# Designing a minibinder against a Pseudoduganella N-acetyltransferase

A phenylalanine sat midway along the target strand at the centre of this site, flanked by a largely nonpolar helical surface and a loop carrying an arginine. The target was an N-acetyltransferase from Pseudoduganella, possibly one domain of it, and the binder was a 67-residue miniprotein. All structures and binding effects described here were predicted by computation, not measured.

Target sequence: MYAWRGYAGTHRVEEHPHRVTLFATERGETVGTVTLGFDSAEGLLADADFKDVIDGYRMQGGRVCEITKLAIAPGANSRQTLASLCHVMFIYSHTKHRCTDVFIEVNPRHRRYYETMLGFQCLGEQRINKRVNAPSFLLWTSMDHVAEQIAKLGGTASPTSTVRSLYPHFLPPADAASLTDRLLNKTK

Starting binder: MSLLRRFLLELFGEDDDDDDNDGVLYIIVIEDGEVTVIRIDKNNNIRVRRFSAKDVQPVLFDLVRLP

The binder's first strand paired with target T21, F23 and T25 through backbone hydrogen bonds, while its third strand lay against the target helix bearing L179, R182 and L183. Each variant was made from the baseline, the best design up to that point. Swaps always refer to binder residues.

## R47K + R50H + A53V + L60V

R50 hydrogen-bonded to the backbone of target R182 and L183, and L60 rested on target V13. R47 grazed target R182, while A53 had no steady partner. The predicted effect was neutral, and the baseline stayed. H50 kept one of the two hydrogen bonds and V60 still reached V13, so these swaps largely preserved the existing contacts.

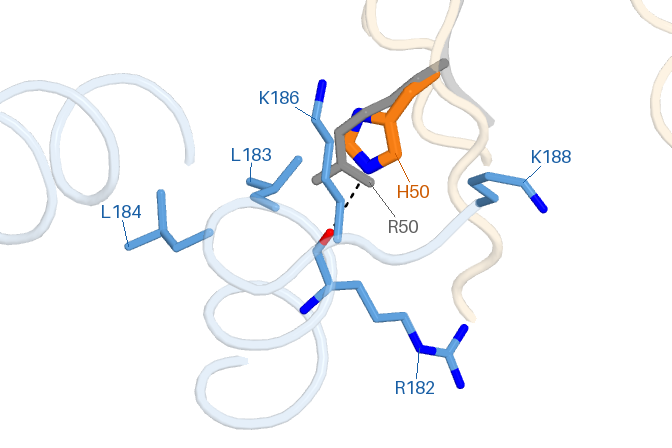
R50H near target R182, L183 and K186, with the old side chain gray, the new one orange and target residues blue. Throughout, dashed lines are the polar contacts of just the one model drawn; a bond that most other predictions lack is treated as absent in the text.

## R50K + L63Q

Besides its hydrogen bonds, R50 leaned on target L183 and K186. L63 covered target F23 and made a backbone hydrogen bond to target T30. Predicted binding was about the same, and neither swap was kept. K50 held on to L183, but Q63 only brushed target H11. The lost contacts would suggest a cost, so they do not explain the result.

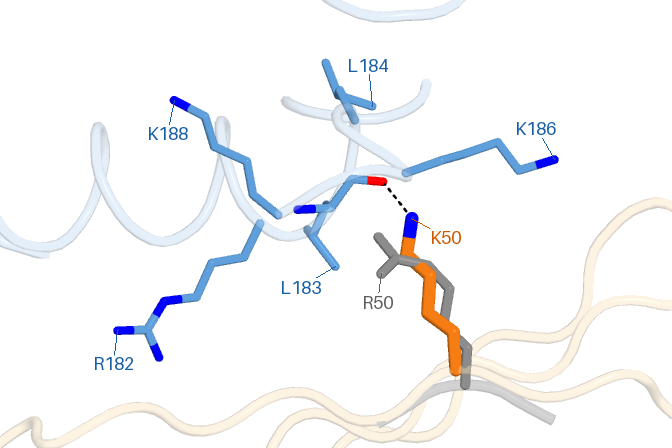
R50K beside target R182, L183 and K186.

## L4Q + I30E + A53F + L66K

I30 lay against target V13 and F23 and paired with the backbone of target T21. L4 touched target T25 and G28, L66 touched target A8, and A53 was free. This variant was predicted to bind far more weakly and was discarded. The binder shifted, with E30 now meeting target Y92 and K96, while Q4 and K66 kept only faint contacts. Replacing three nonpolar contact residues with polar ones probably cost more than the new salt bridge to K96 returned.

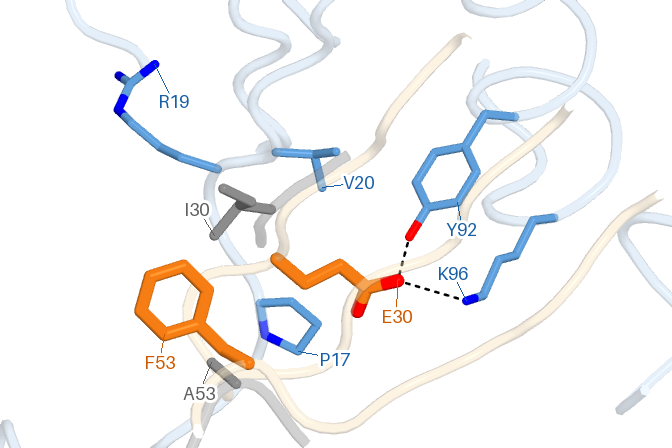
I30E and A53F with target V20, Y92 and K96, the old binder laid onto the new pose.

## V24S + I27Y + I30Y + T36Y

I27 nestled against target S84, L85 and V88, and I30 against target V13 and F23. V24 skimmed target T25 and E26, and T36 skimmed target Y92 and L183. The predicted effect was negative, so the baseline held. Y27 gained a hydrogen bond to S84 but left V88, Y30 left F23, and binder R50 lost its hydrogen bonds. Three added aromatic rings may have been too bulky, though no single swap could be blamed.

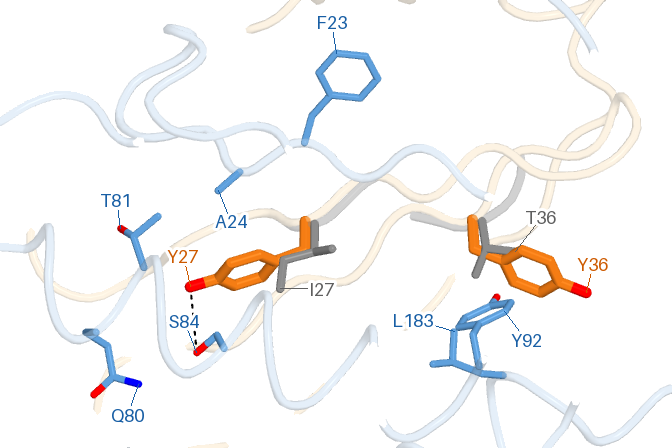
I27Y and T36Y among target A24, S84, Y92 and L183.

## D22N + I30M + I38T + R50H

I38 sat among target V88, L179 and L183. I30 and R50 had their original contacts, and D22 had no steady one. Little changed in predicted binding, and the variant was set aside. M30 reproduced the contacts of isoleucine, as a flexible nonpolar chain plausibly could. T38 gave up most of its packing without an evident penalty.

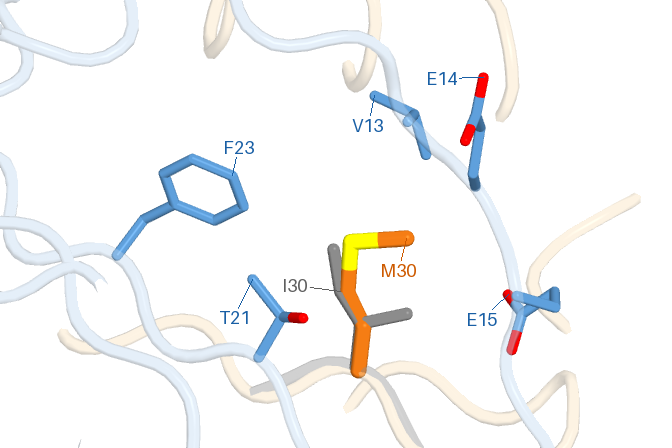
I30M beside target V13, T21 and F23.

## I28R + I46F + V48P + R50M

I28 paired with the backbone of target F23. On the third strand, I46, V48 and R50 together contacted the target from L171 to K186. The predicted effect was strongly negative, and the swaps were dropped. The binder moved, F46 made only glancing contact, and M50 lost the hydrogen bonds of arginine. Proline has no backbone NH to donate, so P48 may also have disturbed the binder's sheet.

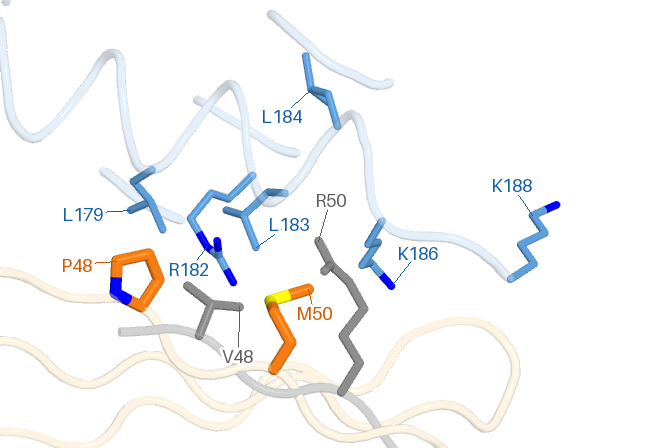
R50M and V48P against target L179, R182, L183 and K186.

## E31Y + V64E

E31 touched target V20 and Y92, formed a salt bridge with target K96 and hydrogen-bonded to target H97. V64 rested on target F23. The pair was predicted to bind about as well as the baseline, which remained. Y31 traded the salt bridge for broader packing, adding target R19 and F38, while E64 hydrogen-bonded to the backbone of target V13. Gains and losses may have cancelled.

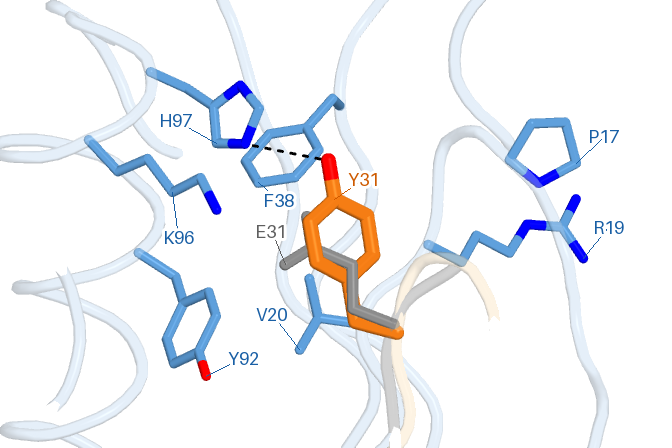
E31Y among target R19, V20, F38, Y92, K96 and H97.

## D22Q + I28V

D22 lacked a steady partner, and I28 met target F23 through its backbone. With a neutral predicted effect, neither swap was carried forward. Q22 hydrogen-bonded to target R27, and V28 kept the strand pairing, as expected of another β-branched residue.

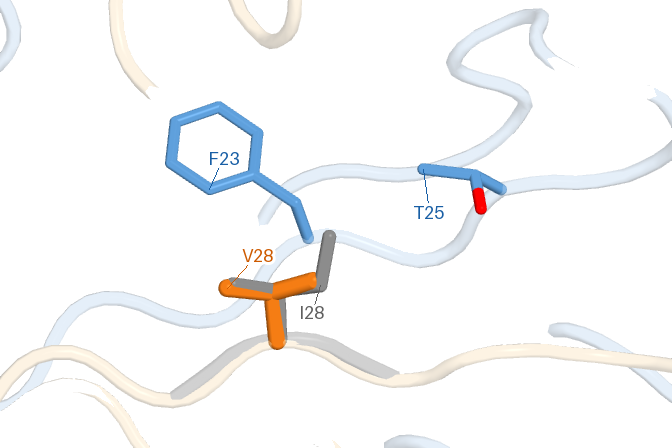
I28V near target F23 and T25.

## R5W + N45K

R5 lay against target R27 and G28, placing two positive charges close together. N45 made no steady contact. This variant was predicted to bind more tightly and became the baseline. W5 kept the packing without the like charge, and binder D16 and D22 now formed salt bridges with R27. Relief of repulsion was a likely reason, although K45, which had no steady partner here, was never tested separately.

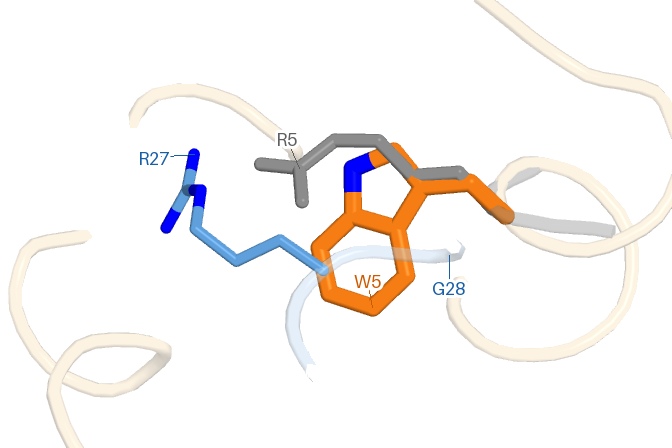
R5W beside target R27 and G28.

## D22Q + I46T

D22 now paired with target R27, while I46 touched target D175 and L179 and made a backbone hydrogen bond to target R182. Predicted binding hardly moved, so the baseline was retained. Q22 lost the salt bridge and T46 kept only L179. Small gains elsewhere, including binder I27 against target A24, may have compensated.

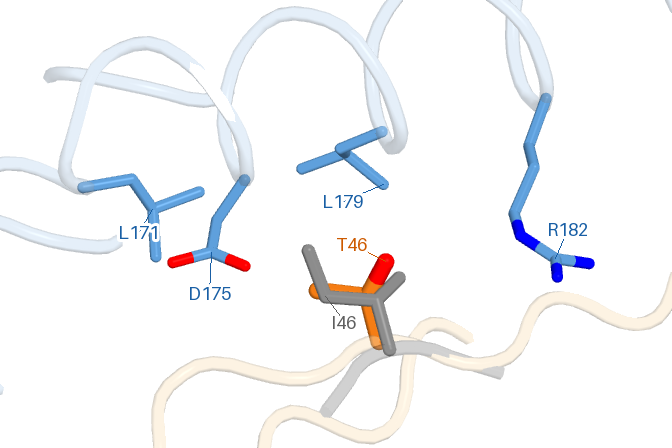
I46T near target D175, L179 and R182.

## I27V + E31T

I27 touched target S84, L85 and V88, and E31 engaged target V20, Y92, K96 and H97. The predicted effect was again neutral, and the swaps were left behind. V27 retained only V88, and T31 only V20. Together with E31Y, this suggested that the salt bridge to K96 was dispensable.

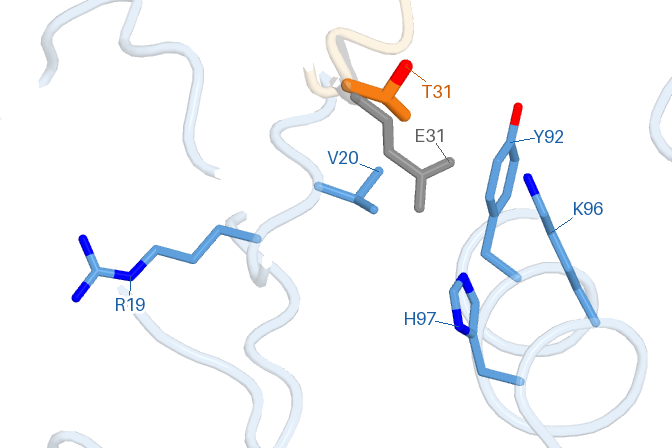
E31T near target V20, Y92, K96 and H97.

## L4H + W5Y + I30Y + I46Y

L4 and W5 covered the target around T25, R27 and G28. I30 lay on target V13 and F23, and I46 on target D175 and L179. The variant was predicted to bind much more weakly and was rejected. No reliable binding arrangement emerged, so the contacts could not supply a reason. I30Y had now appeared in two weaker variants, but never alone.

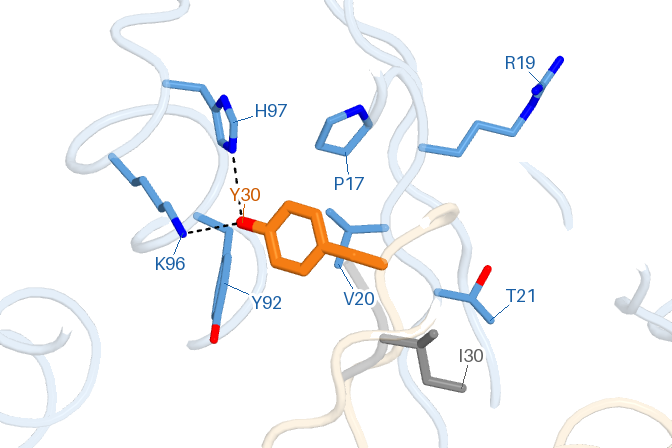
I30Y with target V20, T21 and Y92.

## L8A + D16S + D62T + L63R

D16 formed a salt bridge with target R27, and L63 packed against target V13 and F23. L8 and D62 lightly touched target T25 and T30, respectively. The predicted effect was negative, leaving the baseline in place. The binder shifted, A8, S16 and T62 had no steady contacts, and R63 merely brushed target H11. Since L63Q had been tolerated in an earlier pair, lost packing at 63 was probably not the whole explanation.

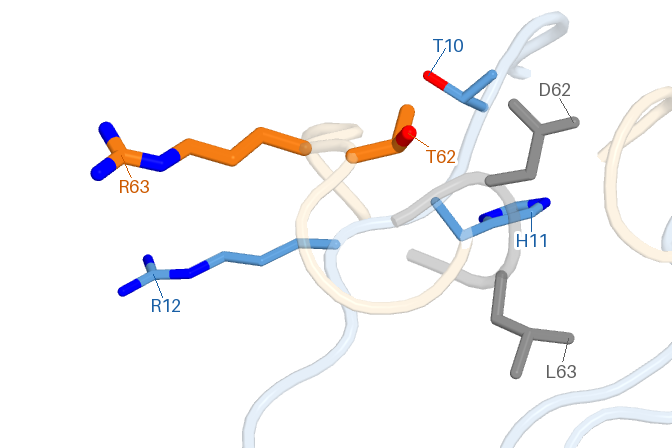
L63R and D62T near target T10, H11 and R12, the old binder laid onto the new pose.

## D19P + I46T + D62E + L66I

I46 contacted target D175, L179 and R182, and L66 contacted target A8. D62 grazed target T30, while D19 had no steady partner. The predicted effect was positive, and all four swaps entered the baseline. T46 kept L179 and hydrogen-bonded to R182, while E62 and I66 behaved like their predecessors. P19 stayed off the target but may have stiffened the acidic stretch, where binder D18 gained a backbone hydrogen bond to target R27. I46T had also appeared in a neutral variant, so it could not take the credit alone.

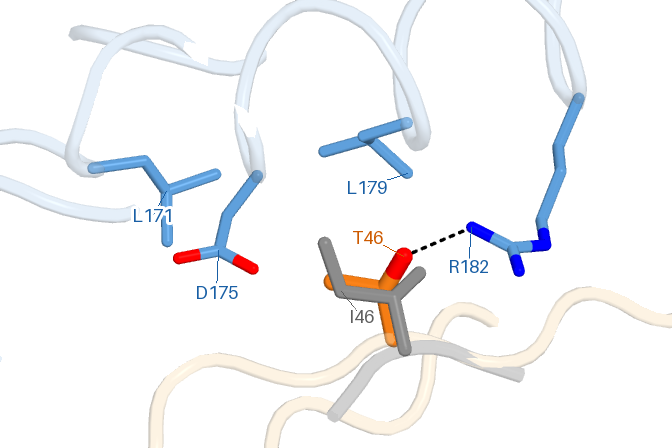
I46T beside target L179 and R182.

## D22A + Y26L

D22 held a salt bridge to target R27, and Y26 bonded to target T25 through its backbone. Weaker binding was predicted, and the baseline stood. L26 preserved the backbone bonds, but A22 lost the salt bridge and binder D18 also let go of R27. D22Q had removed that charge without evident cost, so the cause may instead have involved the D18 contact or the missing tyrosine ring.

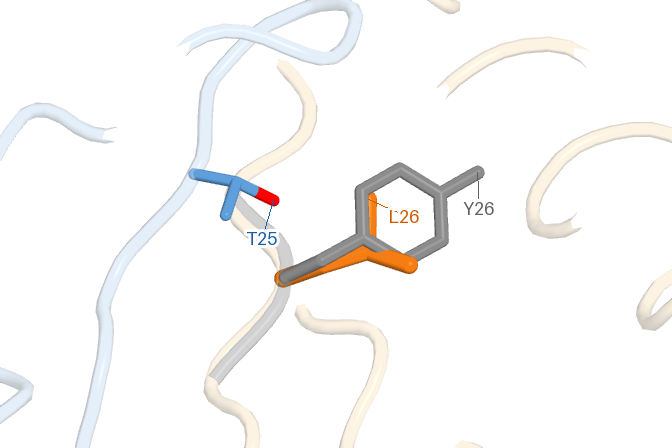
Y26L beside target T25.

## Y26N + R50A + A53K + L60N

Y26 paired with target T25, R50 bonded to target R182 and L183, L60 rested on target V13, and A53 grazed target E15. This combination was predicted to bind more weakly and was not kept. K53 formed a salt bridge with E15 and N26 kept the pairing, but the binder shifted, A50 lost its hydrogen bonds and N60 left V13. One new ion pair apparently could not offset those losses.

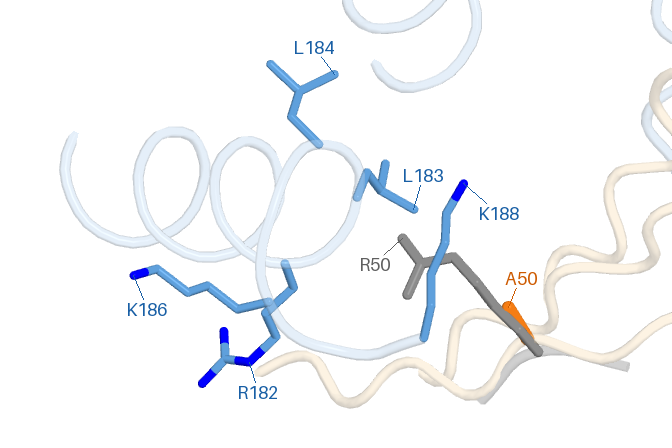
R50A near target R182, L183, K186 and K188.

## The resulting design and what the target wants

The best design carried R5W + D19P + N45K + I46T + D62E + L66I and was predicted to bind more tightly than the start. In its confidently modelled interface, K45 also formed a salt bridge with target D175.

Final binder: MSLLWRFLLELFGEDDDDPDNDGVLYIIVIEDGEVTVIRIDKNNKTRVRRFSAKDVQPVLFELVRIP

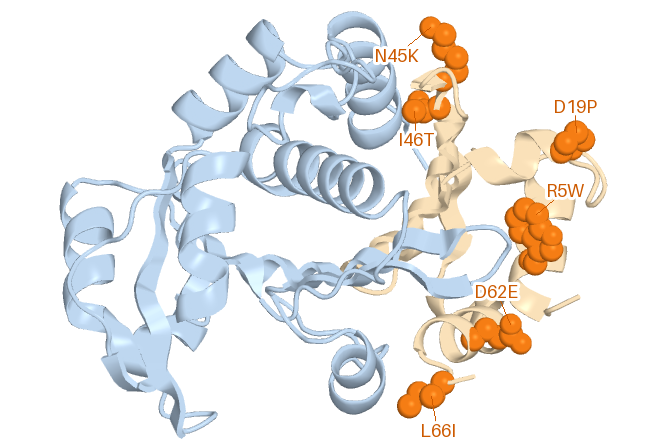
The final complex, with the target pale blue, the binder pale orange and side chains that differ from the start as orange spheres.

The predictions favored intact pairing of binder positions 26, 28 and 30 with target T25, F23 and T21. Nonpolar, non-aromatic side chains suited the surrounding surfaces: isoleucine or valine at 27 against target V88, isoleucine or methionine at 30 against target F23, and leucine or valine at 60 against target V13. Around target R27, they favored an uncharged tryptophan at binder position 5 with acidic residues nearby.

Along the target helix bearing R182 and L183, the predictions favored isoleucine or threonine at binder position 46, valine at 48, and a hydrogen-bond donor such as arginine, lysine or histidine at 50. Positions 31 and 38 were more forgiving. Changes to avoid, all inferred from combined swaps, were glutamate or tyrosine at 30, aromatic rings at 46, proline at 48, and nonpolar residues at 50, along with replacing Y26.